The starting design is a 121-residue nanobody, modelled against a CENP-V/GFA domain-containing protein from Glomerellales fungi. The target sequence may be just one domain of that protein.

Target: MAISSCLCQALKIKIPGRPMAAALCHCSDCRKISGGAFGFNWVVALKDVEITGIPKTFSTTANSGNTVTSHFCNNCGVTLWRDGPASDGLMYLKAGTLDDFNDQKSVTPMAEIFVSKRLSWLGPVPGAAQKLEMK

Starting nanobody: QVQLVETGGGLVQPGGSLRLSCAASGFTFSNHDFGWARQVPGKGLEWVSYIRYNGLKMYQDSVKGRFTISRDNAKSTVYLQMNSLKPEDTAVYYCATRNAREPGQIDSYSWGQGTQVTVSS

Nothing here is measured: every structure and outcome is a computed prediction. Numbering is sequential along each chain and follows no antibody scheme.

The nanobody's CDR2 lies against the target's L46, I51, I54, P55, W81 and P85, and forms polar links to its G53, H71 and D83. Framework residues add contacts with the target's E50 through I54. CDR3 runs along the target strand that begins at K56 and also reaches its T67, F72 and P85. Each trial edits the incumbent, the best design so far, and is compared with it.

What does N54Y do in CDR2? It is predicted to be harmless but no improvement, so it is not kept. The asparagine only grazes the target's L46, whereas tyrosine rests against its L46 and D83 and hydrogen-bonds to D83. Meanwhile the binder's R52 loses its hydrogen bond to the target's H71, so gain and loss may cancel.

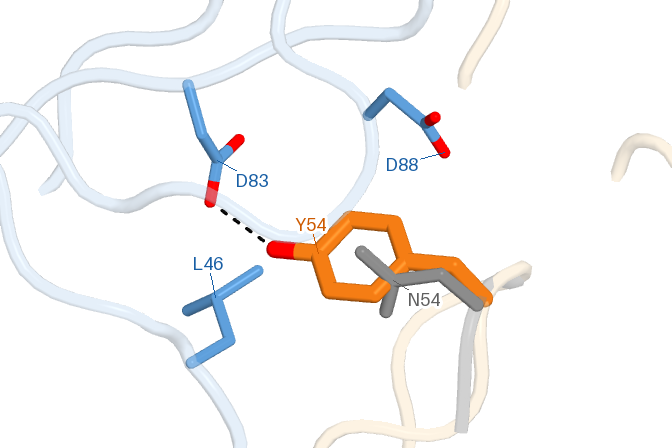
N54Y beside the target's L46, D83 and D88, with the old side chain gray, the new one orange and target residues blue. Throughout, dashed lines are the polar contacts of just the one model drawn; the text follows the consensus of the predictions, so the two can differ.

How does Y59V, also in CDR2, compare? This edit is predicted to be harmless, and the incumbent stays. Both residues hydrogen-bond to the target's G53 backbone to backbone, which needs no aromatic ring. The binder's K64 loses its packing with the target's E50 and its bond to the I51 backbone, at no evident cost.

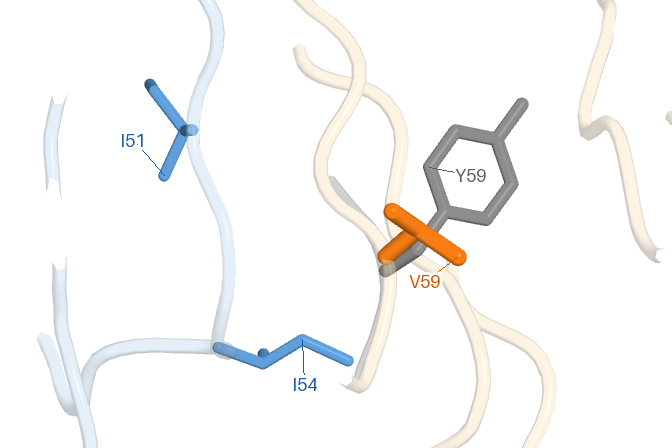
Y59V with the target's I51 and I54.

What happens with G104R in CDR3? The prediction is a harmless change, which is not adopted. Glycine's backbone hydrogen bond with the target's S59 disappears, and arginine merely brushes the target's F58 and S59. The binder's R98 gains a hydrogen bond to the target's T57, which may compensate.

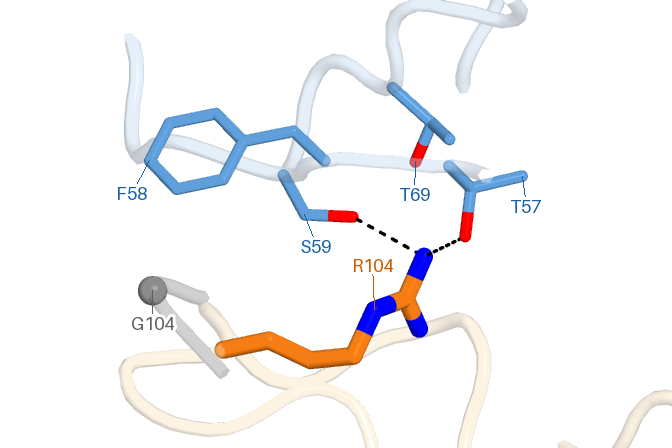
G104R with the target's T57, F58, S59 and T69.

Does E102Q in CDR3 make a difference? Hardly any: it is predicted to be harmless and is left out. Glutamate has only glancing contact with the target's S59 and T67, and glutamine with S59 alone. With so little engagement, the negative charge seems to matter little.

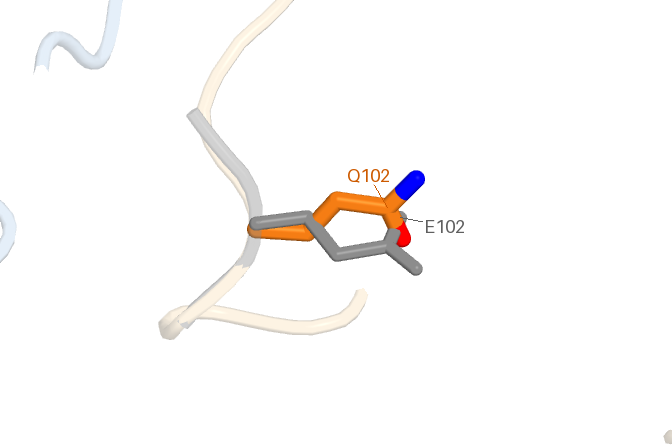
E102Q, with no target residue close enough to be drawn.

What follows from I106V in CDR3? Predicted to be harmless, it leaves the incumbent in place. Isoleucine lies against the target's K56, F58 and F72, while valine, one carbon shorter, retains only K56. Contact with those aromatic rings apparently contributes less than one might expect.

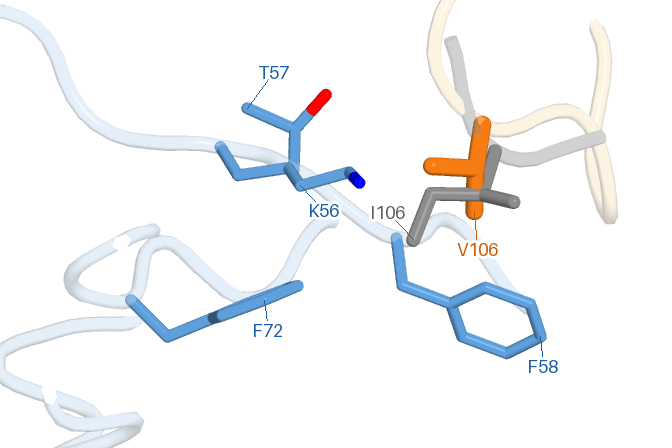
I106V with the target's K56, T57, F58 and F72.

How does M58Y fare in CDR2? It is predicted to be very harmful and is discarded. Methionine nestles among the target's I51, P55 and W81, but with tyrosine the complex cannot be modelled reliably. A plausible reading is that this hydrophobic patch suits a slender, flexible chain better than a rigid ring with a polar tip.

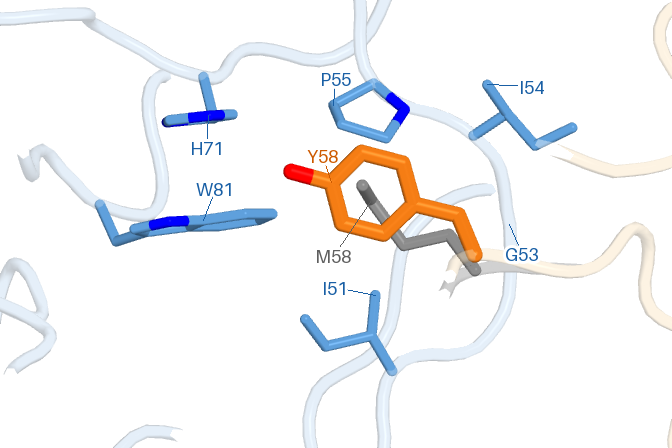
M58Y with the target's I51, G53, I54, P55, H71 and W81.

What comes of R52K in CDR2? The edit is predicted to be helpful, and this variant becomes the incumbent. Lysine, like arginine, hydrogen-bonds to the target's H71 and forms a salt bridge with its D83. Its compact charged tip may fit more easily, but the unchanged contacts do not explain the gain.

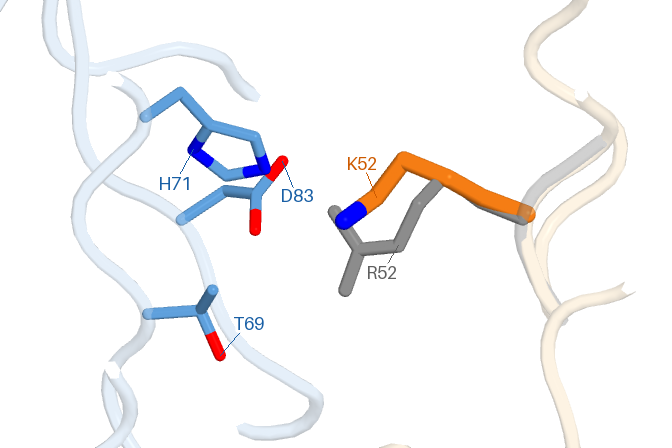
R52K with the target's T69, H71 and D83.

What does the same exchange, R101K, do in CDR3? Here it is predicted to be harmless, without displacing the incumbent. Arginine rests on the target's P85 and bonds through its backbone to the target's T67, whereas lysine only skims both. The binder's Y53 also leaves the target's P85, and its I106 leaves the target's F72. A new hydrogen bond from the binder's D107 to the target's T57 may offset these losses.

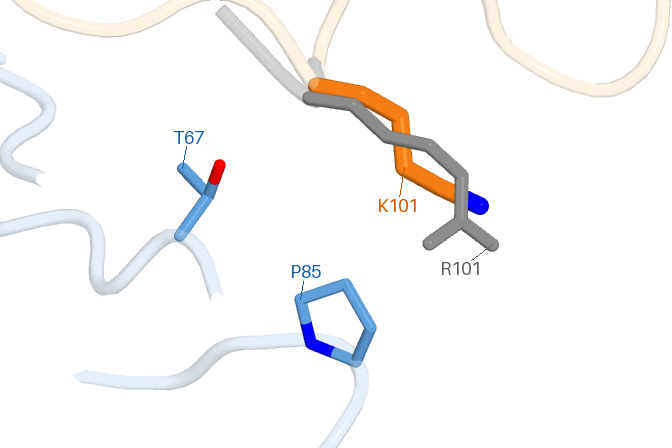
R101K with the target's T67 and P85.

What is the effect of R98W in CDR3? This one is predicted to be severely harmful and is dropped. Arginine hydrogen-bonds to the target's S59, and the tryptophan variant has no dependable placement on the target. A bulky ring is probably a poor substitute for a long, flexible hydrogen-bond donor beside this polar stretch of strand.

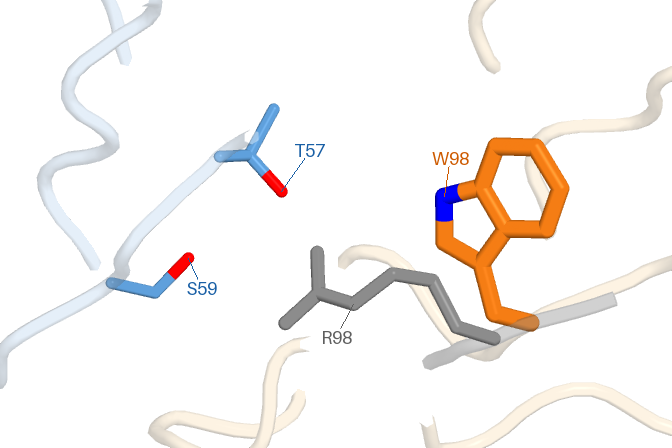
R98W with the target's T57 and S59.

Where does M58L in CDR2 leave the design? It is predicted to be harmful, so methionine stays. Leucine keeps contact with the target's I51 and P55 but no longer reaches its W81. Together with the tyrosine result, this suggests that hydrophobicity alone is not enough, and that methionine's unbranched reach matters.

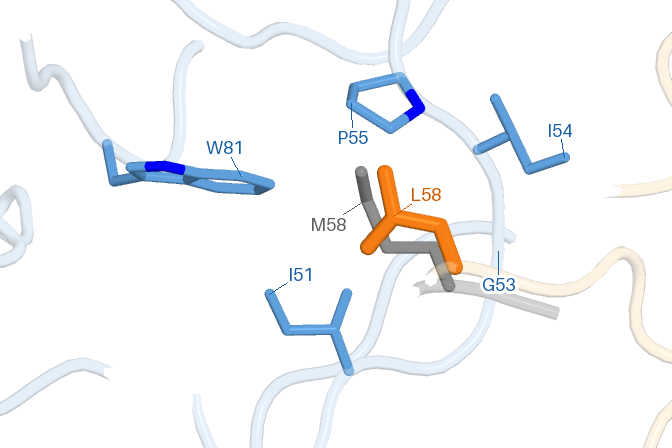
M58L with the target's I51, G53, I54, P55 and W81.

What do Y53L in CDR2 and R101Y and P103T in CDR3 do together? The combination is predicted to be helpful, and all three edits enter the incumbent. The binder's L53 and Y101 both lie against the target's P85, as their predecessors did, though the old hydrogen bonds to the target's G84 backbone and T67, respectively, are gone. In the preceding incumbent, the binder's P103 only grazes the target's S59 and T61; threonine now sits against S59 and T60. The binder's I106 loses the target's F72. Closer contact with the strand and an aromatic ring against proline could each help, but no single edit can be credited.

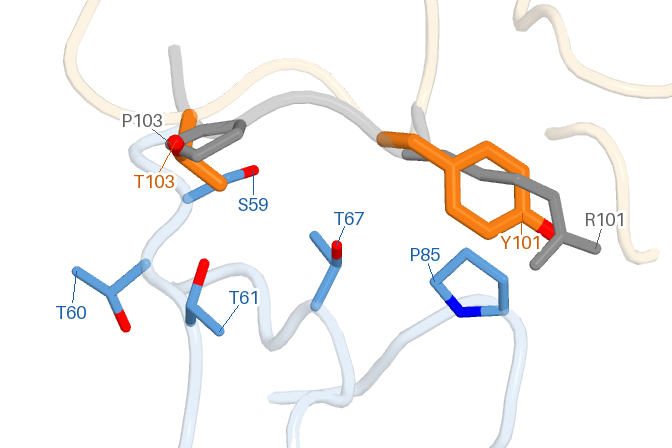
P103T and R101Y with the target's S59, T60, T61, T67 and P85.

How does the design respond to D107L in CDR3? The change is predicted to be strongly harmful and is rejected. Leucine still touches the target's K56 but cannot make aspartate's salt bridge with it, and the binder's Y50 loses contact with the target's I54. The charge pairing likely supplies something that nonpolar contact cannot.

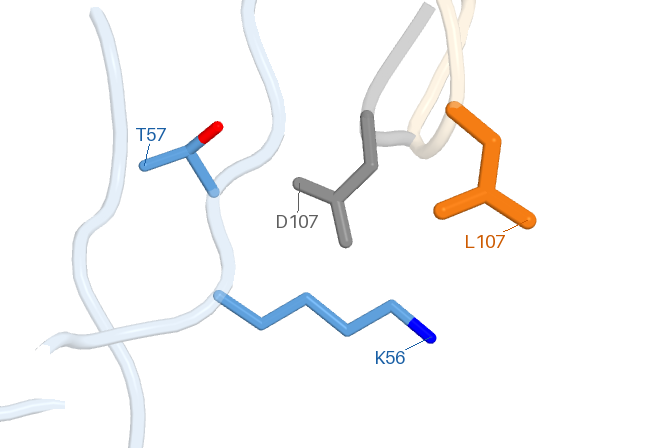
D107L with the target's K56 and T57.

What about Y109E in CDR3? It is predicted to be helpful and is carried forward in the new incumbent. Neither tyrosine nor glutamate makes a lasting contact with the target, so the interface offers no explanation. An indirect effect on loop shape or overall charge is possible.

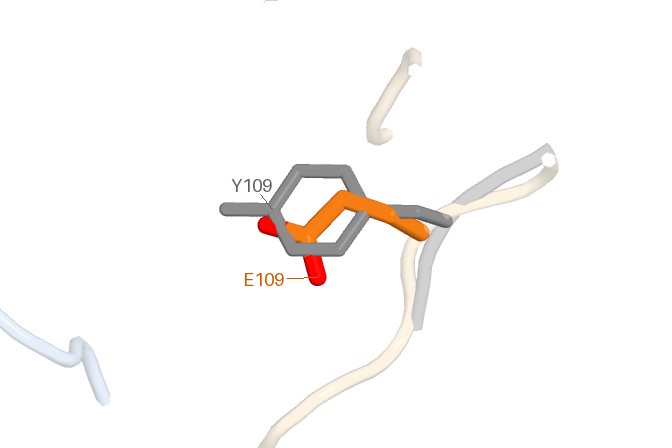
Y109E, with no target residue near enough to be drawn.

What does G104V bring to CDR3? It is predicted to be harmful, and glycine is retained. The backbone bond to the target's S59 is lost, and valine finds no stable contact. The binder's I106 leaves the target's K56 and F58, and its Y50 leaves the target's I54. In exchange, the binder's Q105 meets the target's F58 and bonds to the S59 backbone, while the binder's Y101 makes a backbone bond to the target's T67. Arginine lost glycine's bond without penalty, so the cause may be valine's branching next to the backbone, which could reshape the loop.

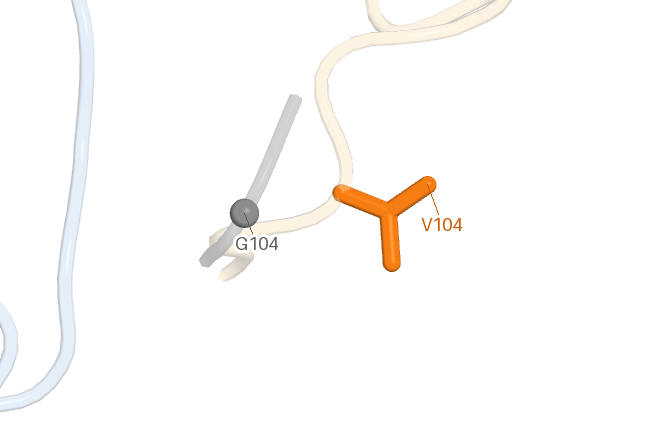
G104V, with the old binder laid onto the new pose and no target residue close enough to be drawn.

How do L56W and Y59S in CDR2 fare alongside A100Q in CDR3? As a set they are predicted to be very harmful, and none is kept. In the incumbent, L56 lies against the target's L46 and I51, Y59 shares a backbone bond with the target's G53, and A100 lightly touches the target's T67 and P85. The variant gives no trustworthy model of the complex. Tryptophan might crowd the leucine's site, but the edits cannot be separated.

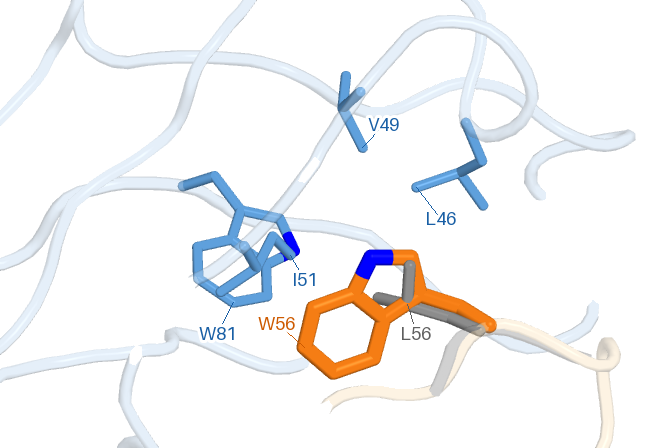
L56W, laid onto the earlier design's pose, with the target's L46, V49, I51 and W81.

What does L56N do by itself in CDR2? The prediction is that it is severely harmful, so the incumbent stands. Leucine's contacts with the target's L46 and I51 give way to an arrangement too uncertain to interpret. Asparagine is similar in size but polar, which suggests that this spot needs a hydrophobic side chain.

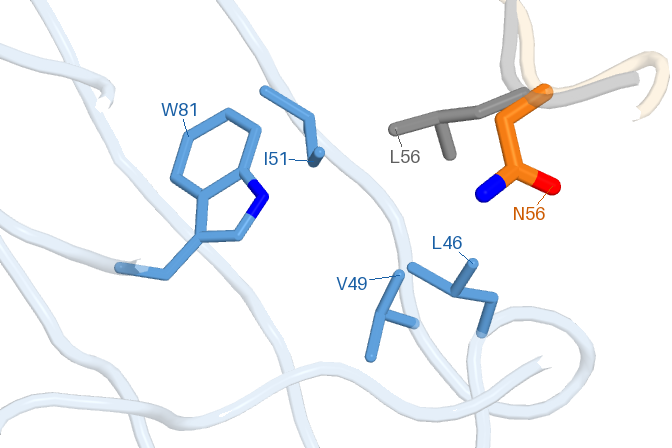
L56N, laid onto the earlier design's pose, with the target's L46, V49, I51 and W81.

And what of R98N in CDR3? It is predicted to be highly harmful and is set aside. Asparagine loses the hydrogen bond to the target's S59 and holds no other steady contact. The binder's Y50, K64 and I106 also lose links to the target's I54, T52 and K56, respectively, although the backbones of the binder's Y101 and I106 gain bonds to the target's T67 and T57. Since neither tryptophan nor asparagine substitutes well, arginine's reach, its charge or both probably matter.

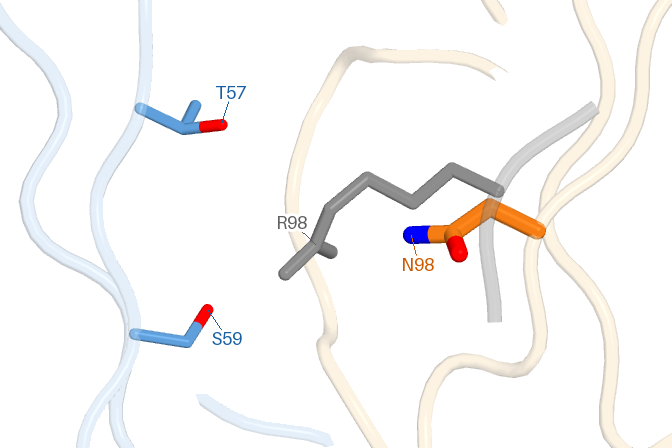
R98N with the target's T57 and S59.

What results from L56P in CDR2 with Y101F and T103S in CDR3? Together they are predicted to be very harmful and are not adopted. The incumbent's L56 meets the target's L46 and I51, its Y101 the target's P85, and its T103 the target's S59 and T60. No reliable binding arrangement emerges for the variant. Proline, which shortens the side chain and constrains the backbone at a sensitive position, is the natural suspect, but the other edits may contribute.

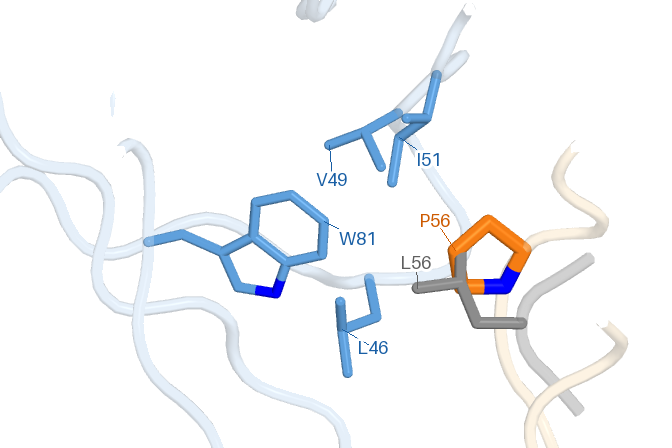
L56P with the target's L46, V49, I51 and W81.

The best design overall carries R52K, Y53L, R101Y, P103T and Y109E. It is predicted to be far better than the start, with a confidently modelled interface.

Final nanobody: QVQLVETGGGLVQPGGSLRLSCAASGFTFSNHDFGWARQVPGKGLEWVSYIKLNGLKMYQDSVKGRFTISRDNAKSTVYLQMNSLKPEDTAVYYCATRNAYETGQIDSESWGQGTQVTVSS

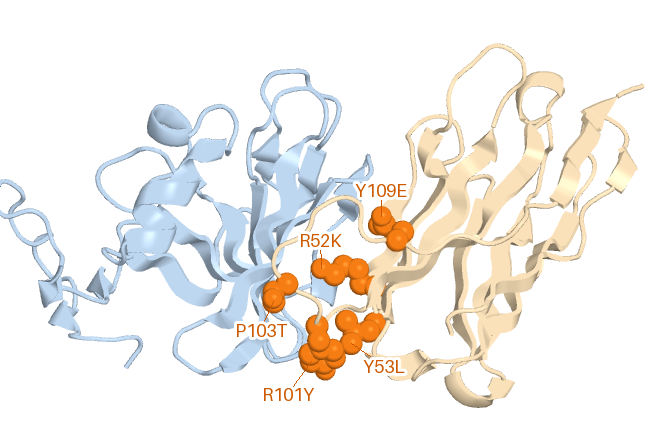
The whole final complex, with the target pale blue, the binder pale orange and side chains that differ from the start as orange spheres.

For this target, the predictions favor a binder that covers the hydrophobic patch of L46, I51, P55 and W81 with well-fitted nonpolar side chains: leucine at binder position 56 and methionine at 58. They also favor specific polar partners: lysine at binder position 52 for the target's H71 and D83, arginine at 98 for its S59, and aspartate at 107 for its K56. Glutamate at binder position 109 is preferred for reasons the contacts leave open, and L53, Y101 and T103 are supported only as a group. Binder positions 54, 59, 102 and 106 tolerate the single substitutions tried.

The predictions argue against a polar replacement at binder position 56, a ring or branched chain at 58, tryptophan or asparagine at 98, valine at 104, and trading the charge at 107 for nonpolar contact.